Target, the small subunit of acetolactate synthase 2 from Gammaproteobacteria: MKHTLFIVAKQRPEVLERLLRVTRHRGFSIINMQVHLNDEGLIEVNMQVQSARAVTLLSNQLDKLIDVTCCEVLNNANSAHCANE

Starting antibody Fv, numbered sequentially along each chain: VH: EVQLQESGPSLVKPSQTLSLTCSVTGDSITLDYWSWIRKFPGNKLEYMGYISTDGDAYYHPSLKSRISITRDTSKNQHYLQLSSVTTEDTATYYCANAMRRYWGEGTLVTVSA VL: DIVLTQSPATLSVTPGDSVSLSCRASQSISRSLHWYQQKSHESPRLLIKYGNIRESGIPSRFSGSGSGTDFTLSINSVETEDFGMYFCQQTQNLPYTFGGGTKLEIK

This is the structural model for those sequences.
């Protein structure tokens, strides 16, 4: 099952590494990832993942990370709004 | 929880410099971006600029010749200075963090002769 | 500069009505559109970020939709505490800009 996550985090030295480590540790494969640092020092991440596990296992863990300010699971049935990036 | 409070004079004469302080509690100002926004009479909002985690500032191009945003990390405060004010600078001034998740209470500054 | 046009300028409703507020950008801002509420004598409050993501503590009757240039804030079953000003803001490109606001008032 494929899912798209939108994650916003404050830019800190280890934040992207931590995000990737949690994703891998929870057993999700990353299919596509786009990272944008905005003008106010926020990292905006669009990440498509694949796993047989429930995506809430990943999204709940990511939302608890220090410096992560939001983590939203986007509707995969409506992938058009993610593709319009 | 993060709290912001603006302070400074409420009345400034034309041609003088408007100086405001934003006092931040609940977080270090070195860990986020801090912005100044003003609301004119008639409900028009203007994003004035920010100071980054490294102390670098961005200024709205229309204000760049008159604006300065600085900080004092030991006091956990950041500052707005706007020089050569006119009555058109009369507004309520707010400080906020990145994404404007936290706002100060706002302070009305009137520029009048 | 990216211009945000909010419509209508004023929306008069009875508590219990459902409403939609529009914000249209002069060029694509992707998902970088945020909604704020400001009541009389208060500071603005962040409601919705990135088009459709509700800020923590915001009631579920508030929702956002849209991307690109056309964005909507919806309030399902307006409550008396919801009256006030609503502003959109874009953060795609500096200078960041706000819309002119929609006043939600009691009919």
């Amino acid at each position: 099952m494929k899912h798209t996550l939108f994650i916003v985090a404050k830019q800190r030295p280890e934040v992207l590494e931590r995000l990737l480590r949690v994703t891998r540790h929870r057993g999700f494969s990353i299919i596509n990832m786009q990272v944008h640092l905005n003008d106010e020092g926020l990292i905006e991440v669009n990440m498509q993942v694949q796993s047989a596990r429930a995506v809430t296992l990943l999204s709940n863990q990511l939302d608890k990370l220090i410096d992560v300010t939001c983590c939203e699971v986007l509707n995969n049935a409506n992938s058009a709004h993610c593709a319009n990036e | 929880e993060v709290q912001l409070q603006e302070s400074g004079p409420s009345l400034v004469k034309p041609s003088q410099t408007l100086s405001l302080t934003c006092s931040v509690t609940g977080d270090s100002i070195t860990l986020d971006y801090w912005s100044w926004i003003r609301k004119f009479p008639g409900n028009k909002l203007e994003y004035m600029g920010y100071i980054s985690t490294d102390g670098d500032a961005y200024y709205h191009p229309s204000l760049k010749s008159r604006i300065s945003i600085t900080r004092d990390t030991s006091k956990n405060q950041h500052y707005l200075q706007l020089s050569s004010v006119t009555t058109e600078d009369t507004a309520t001034y707010y400080c906020a963090n990145a994404m404007r998740r936290y706002w100060g209470e706002g302070t009305l500054v009137t520029v009048s002769a | 500069d990216i211009v945000l046009t909010q419509s209508p300028a004023t929306l008069s409703v009875t508590p219990g009505d459902s409403v939609s507020l529009s914000c249209r950008a002069s060029q694509s801002i992707s998902r970088s559109l945020h909604w704020y509420q400001q009541k009389s004598h208060e500071s603005p409050r962040l409601l919705i970020k990135y088009g459709n993501i509700r800020e923590s503590g915001i009631p579920s009757r508030f929702s956002g939709s849209g991307s690109g240039t056309d964005f909507t804030l919806s309030i399902n079953s307006v409550e008396t505490e919801d009256f006030g000003m609503y502003f959109c803001q874009q953060t795609q490109n500096l200078p960041y800009t706000f819309g002119g606001g929609t006043k939600l008032e009691i009919k």

The heavy chain surrounds the target's acidic Asp39–Glu40 loop and reaches Lys10 and Arg12. The light chain also touches that loop and covers a strand surface bearing Phe6, Val8, Glu44, Cys70 and Glu72. All structures and binding effects here are computed, not measured, and may be mistaken. Each variant is built on and compared with the reference, the best design so far.

## Two tyrosines and an arginine

What does heavy Y33N with light R31M/Y50L do? It ranks far lower, with no reliable pose. In the reference, heavy Tyr33 packs against target Glu40 and Gly41, while light Tyr50 covers Phe6 and Val8 and hydrogen-bonds to Glu44. Light Arg31 only grazes the target, so the lost rings are the likelier cause.

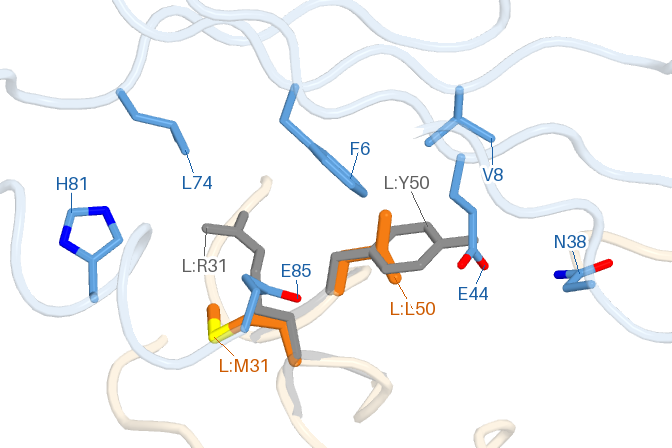
Light Y50L/R31M overlaid on the reference pose near target Phe6 and Glu44, with old side chains gray, new ones orange and target residues blue. Throughout, dashed lines are the polar contacts of just the one model drawn; the description keeps to bonds found in a majority of the models.

## Three small side chains

How does heavy A98T with light S30K/S32R fare? It is a better predicted binder and becomes the reference. Light Ser32 had no steady contact, but arginine packs against target His36 and forms a salt bridge with Glu44. Heavy Thr98 extends alanine's packing from Glu40 to Leu42, while light Lys30 finds no partner. The mutations' shares cannot be separated.

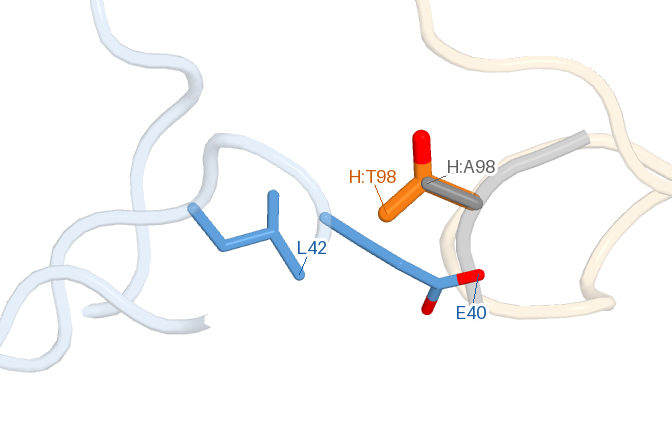
Heavy A98T beside target Glu40 and Leu42.

## Light-chain charges

What follows from light K30D/R32Y/Y96T? A predicted loss. Light Tyr32 still packs against target Glu44 but gives up the salt bridge and His36, and Thr96 hardly reaches Glu40. A new hydrogen bond from heavy Thr98 to the Glu40 backbone apparently cannot compensate.

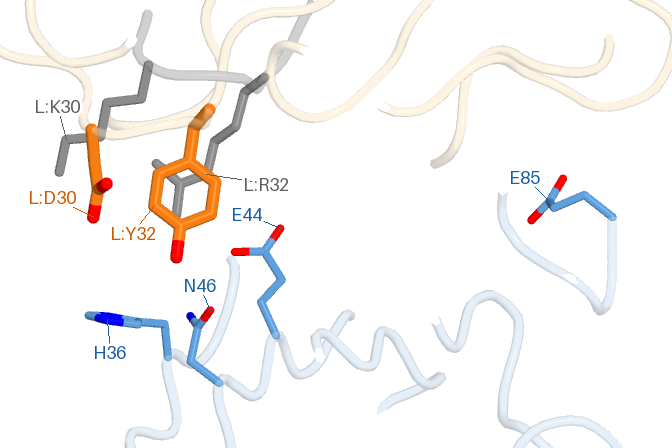
Light R32Y/K30D near target His36, Glu44 and Glu85.

## Heavy position 98

Does heavy T98V matter? Yes, it is far inferior by the score, and no dependable pose emerges. Valine has threonine's shape but replaces its hydroxyl with a methyl. Since alanine also held a pose, this spot beside target Glu40 and Leu42 may accept extra bulk only when it is partly polar.

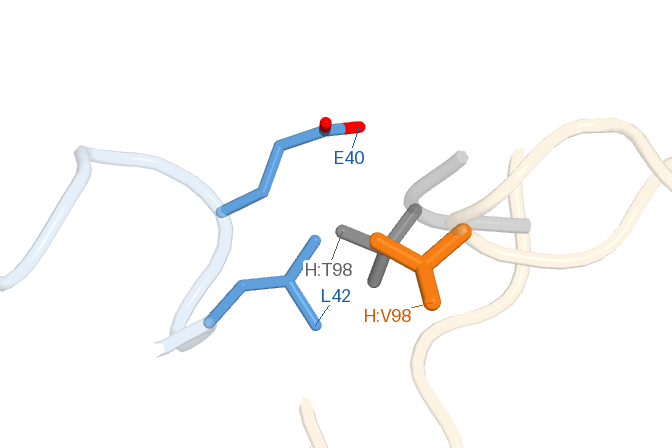
Heavy T98V beside target Glu40 and Leu42.

## Charges and a hydroxyl

What about heavy D32K with light R31I/Y50F? The model finds it much less likely to bind and cannot place it confidently. Heavy Asp32 paired with target Lys10, which lysine should repel. Light Ile31 cannot keep arginine's salt bridge to Glu85, and Phe50 lacks the hydroxyl that bonded to Glu44. Any of these could contribute.

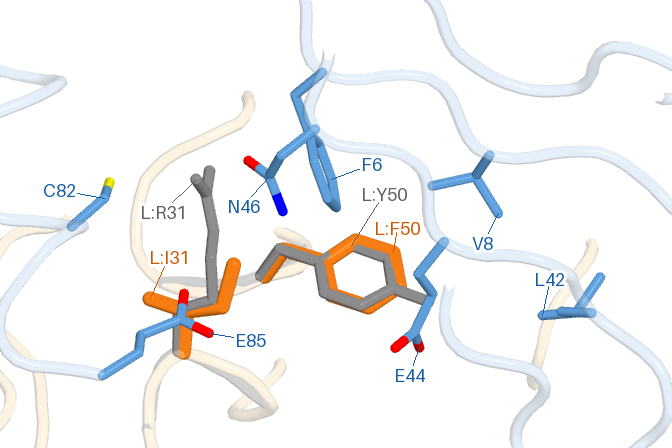
Light Y50F/R31I overlaid on the reference pose near target Phe6, Glu44 and Glu85.

## Three loops

How does heavy Y33F with light R31Q/L94V compare? It ranks much lower, its pose uncertain. The mutations remove a hydroxyl near target Glu40, neutralize the partner of Glu85 and shorten the side chain against Asp39. Each looks mild, and the contacts do not single out a cause.

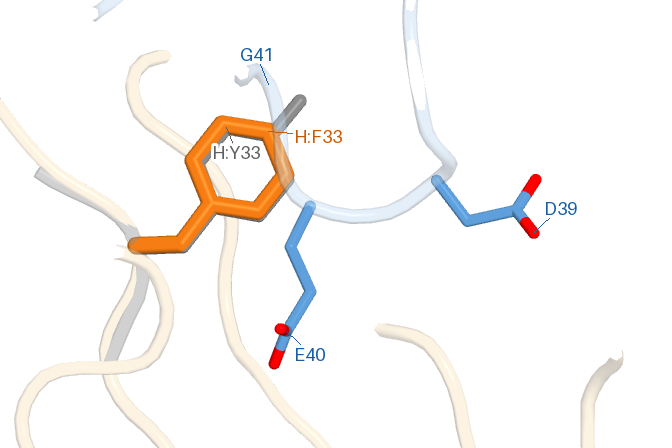
Heavy Y33F overlaid on the reference pose beside target Asp39, Glu40 and Gly41.

## Leucine, serine and alanine

What comes of heavy T98L with light K30S/R32A? A large predicted loss, with no settled pose. Light Ala32 cannot replace arginine's contacts with target His36 and Glu44. Heavy Leu98 puts greasy bulk beside Glu40, as valine did, which alone might explain the result.

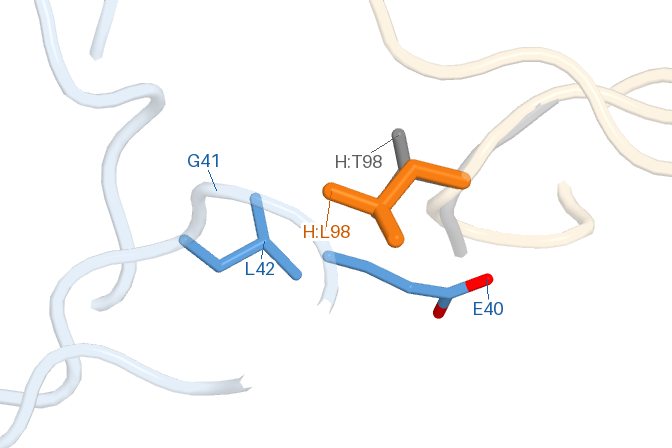
Heavy T98L overlaid on the reference pose beside target Glu40, Gly41 and Leu42.

## Light position 31

What does light R31Y do alone? It brings a large predicted gain and becomes the reference. Arginine packed against target Phe6 and paired with Glu85. Tyrosine keeps Phe6, adds packing on Ala80 and His81, and hydrogen-bonds to Glu85, so its ring seems to tie the strand surface to the target's tail.

Light Lys30 now takes over the Glu85 salt bridge and bonds to the Asn84 backbone. Heavy Leu31 gains a backbone hydrogen bond to Lys10, though heavy Thr98 stops packing on Glu40.

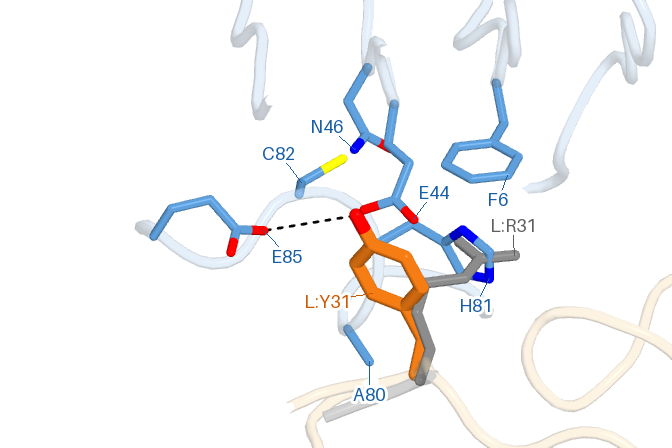
Light R31Y among target Phe6, Ala80, His81 and Glu85.

## Light CDR2 and CDR3

Where does light Y50R/I53V/Y96F rank? Far lower, without a trustworthy pose. Arginine might pair with target Glu44, but is probably a poor substitute for light Tyr50's ring over Phe6 and Val8. Valine also shortens light Ile53, which rested on Phe6, Cys70 and Glu72, and Phe96 drops a hydroxyl near Glu40.

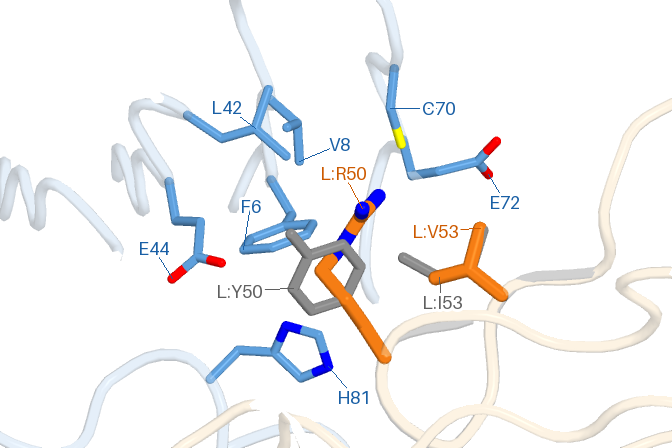
Light Y50R/I53V overlaid on the reference pose near target Phe6, Val8, Glu44 and Cys70.

## Across the light loops

What happens with light Y31R/N52T/Y96T? It is a much poorer predicted binder, and the pose shifts. Light Arg31 keeps only target Phe6, and Lys30 loses Asn84 and Glu85, reversing what tyrosine brought. Light Thr52 also lacks asparagine's hydrogen bond to Asn78, and Thr96 merely brushes Glu40.

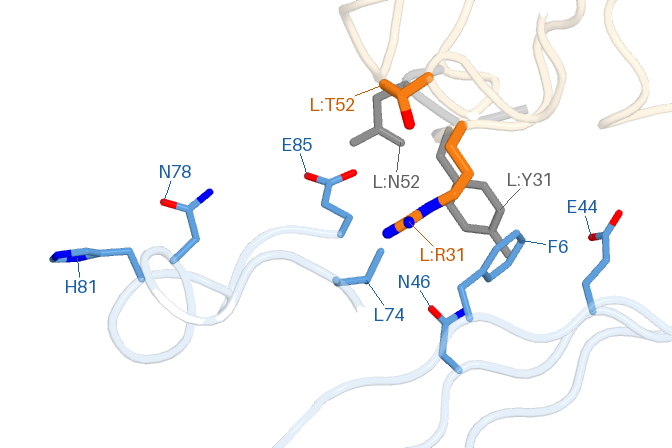
Light Y31R/N52T near target Phe6, Asn78, His81 and Glu85.

## Salt bridges and a ring

How does heavy D32W/R100N with light Y50L do? It is far inferior by the score and has no clear pose. The heavy mutations remove the charges that paired with target Lys10 and Glu40. Light Leu50 remains hydrophobic but offers Glu44 no hydroxyl, and the damage could come from either chain.

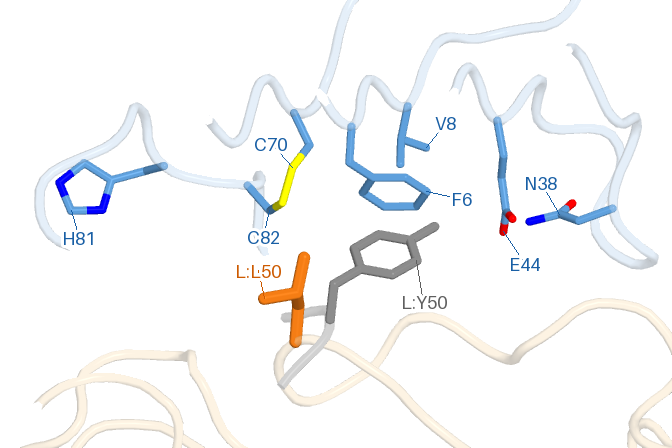
Light Y50L overlaid on the reference pose near target Phe6, Val8 and Glu44.

## Around Glu40

What is the effect of heavy Y50K/R100N with light K30H? By the model, it is far less likely to bind. Heavy Lys50 keeps the hydrogen bond to target Asp39's backbone and trades ring packing for a salt bridge with Glu40. However, heavy Asn100 and Tyr47 lose their links to Glu40, and light His30 loses Glu85. New light-chain hydrogen bonds to His36, Glu40 and Glu44 do not seem to offset this.

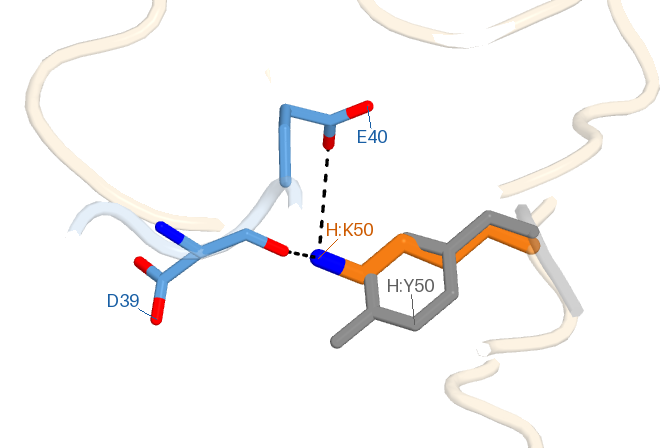
Heavy Y50K beside target Asp39 and Glu40.

## Light position 92

Does light Q92S change anything? It ranks about level, and the reference stays. Glutamine and serine both only skim target Asp39, so this position probably contributes little.

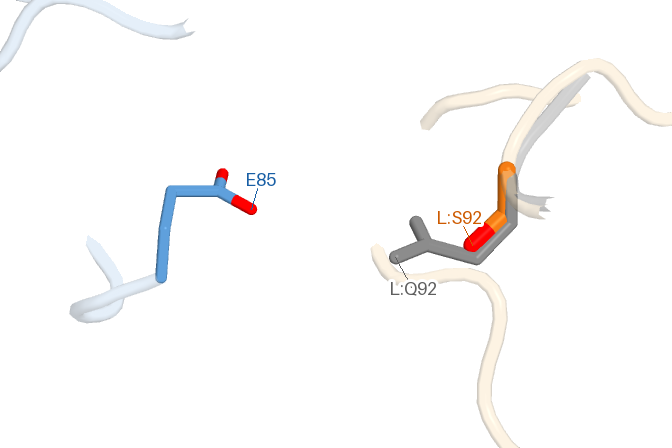
Light Q92S with target Glu85.

## Heavy position 53

And heavy T53S? The prediction is essentially unchanged, and the mutation is not kept. Neither side chain contacts the target steadily. Elsewhere heavy Leu31 packs on target Arg12 and heavy Thr98 bonds to the Glu40 backbone, with no evident benefit.

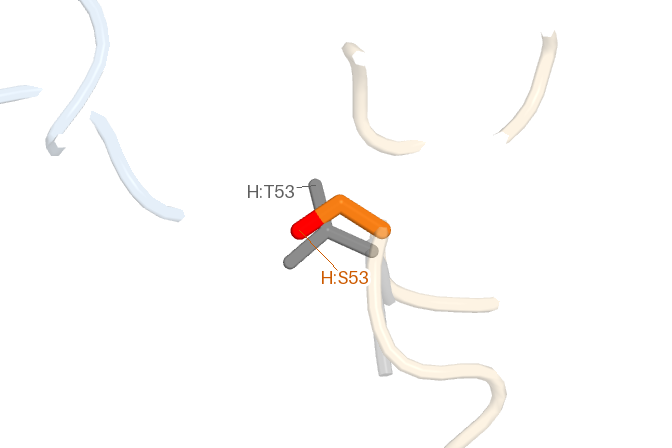
Heavy T53S, with no target residue close enough to draw.

## Proline in light CDR2

How does light Y50P/I53V/Y96F fare? It shows a large predicted loss, and the model settles on no pose. Proline cannot reproduce light Tyr50's cover of target Phe6 and Val8 or its bond to Glu44, and may distort the loop. The other two mutations also accompanied Y50R, so they could share the blame.

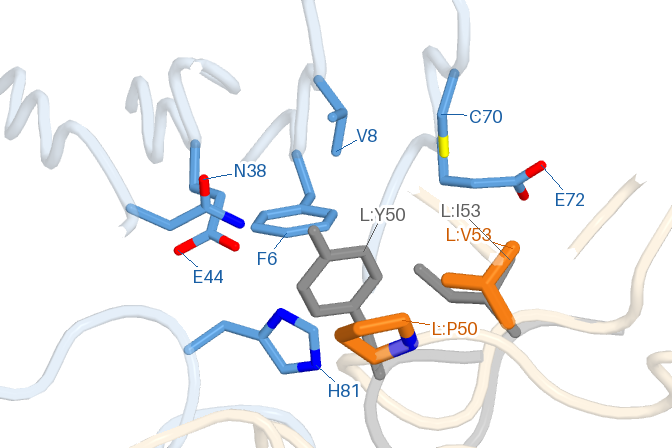
Light Y50P/I53V overlaid on the reference pose near target Phe6, Val8, Glu44 and Cys70.

## Tryptophan, asparagine and leucine

What does heavy W34Y with light N52S/L94Q yield? It ranks higher and becomes the reference. Light Gln94 keeps leucine's packing on target Asp39 and adds a hydrogen bond, plausibly suiting that carboxylate better. Heavy Tyr50 also gains a bond to Asp39, and heavy Tyr47 packs on Glu40.

Light Ser52 gives up Asn78, heavy Leu31 loses its bond to Lys10, and heavy position 34 makes no steady contact before or after. No mutation is isolated here.

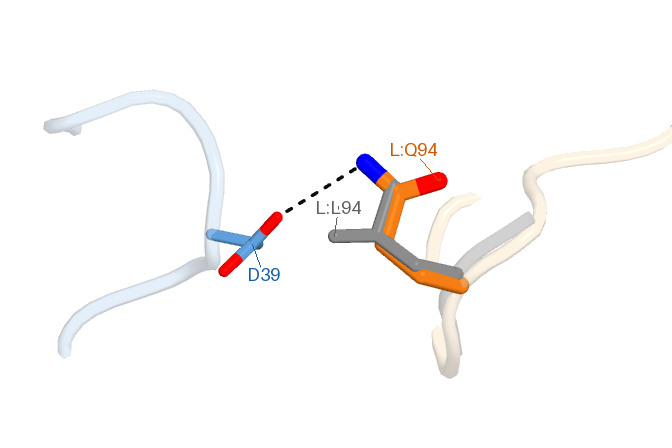
Light L94Q beside target Asp39.

## What the target wants

The best design carries heavy W34Y/A98T and light S30K/R31Y/S32R/N52S/L94Q. It ranks far above the start, with a confidently predicted interface.

Its sequence: VH: EVQLQESGPSLVKPSQTLSLTCSVTGDSITLDYYSWIRKFPGNKLEYMGYISTDGDAYYHPSLKSRISITRDTSKNQHYLQLSSVTTEDTATYYCANTMRRYWGEGTLVTVSA VL: DIVLTQSPATLSVTPGDSVSLSCRASQSIKYRLHWYQQKSHESPRLLIKYGSIRESGIPSRFSGSGSGTDFTLSINSVETEDFGMYFCQQTQNQPYTFGGGTKLEIK

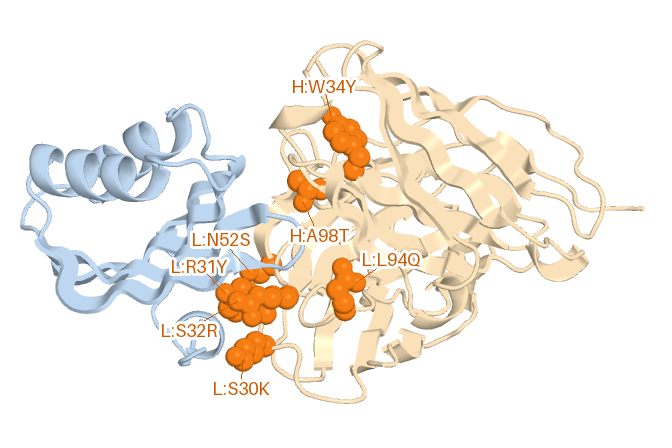
The final complex, with the target pale blue, the binder pale orange and side chains that differ from the start as orange spheres.

The predictions favor surrounding target Asp39 and Glu40 with rings, hydrogen-bond donors and positive charge: heavy Tyr33, Tyr47, Tyr50, Thr98 and Arg100, and light Gln94 and Tyr96. Target Phe6 and its neighbors suit light Tyr31, Tyr50 and Ile53, with the tyrosines also bonding to nearby glutamates. Light Lys30 and Arg32 supply charge for Glu85 and Glu44, while heavy Asp27 pairs with Lys10.

The clearest single-mutation evidence favors tyrosine at light 31 and threonine over valine at heavy 98. The predictions discourage larger hydrophobic side chains at heavy 98, replacing light Tyr50 and removing salt-bridge partners such as heavy Asp32 or Arg100, though the last two warnings rest on combined mutations. Light 92 and heavy 53 both appear to tolerate serine.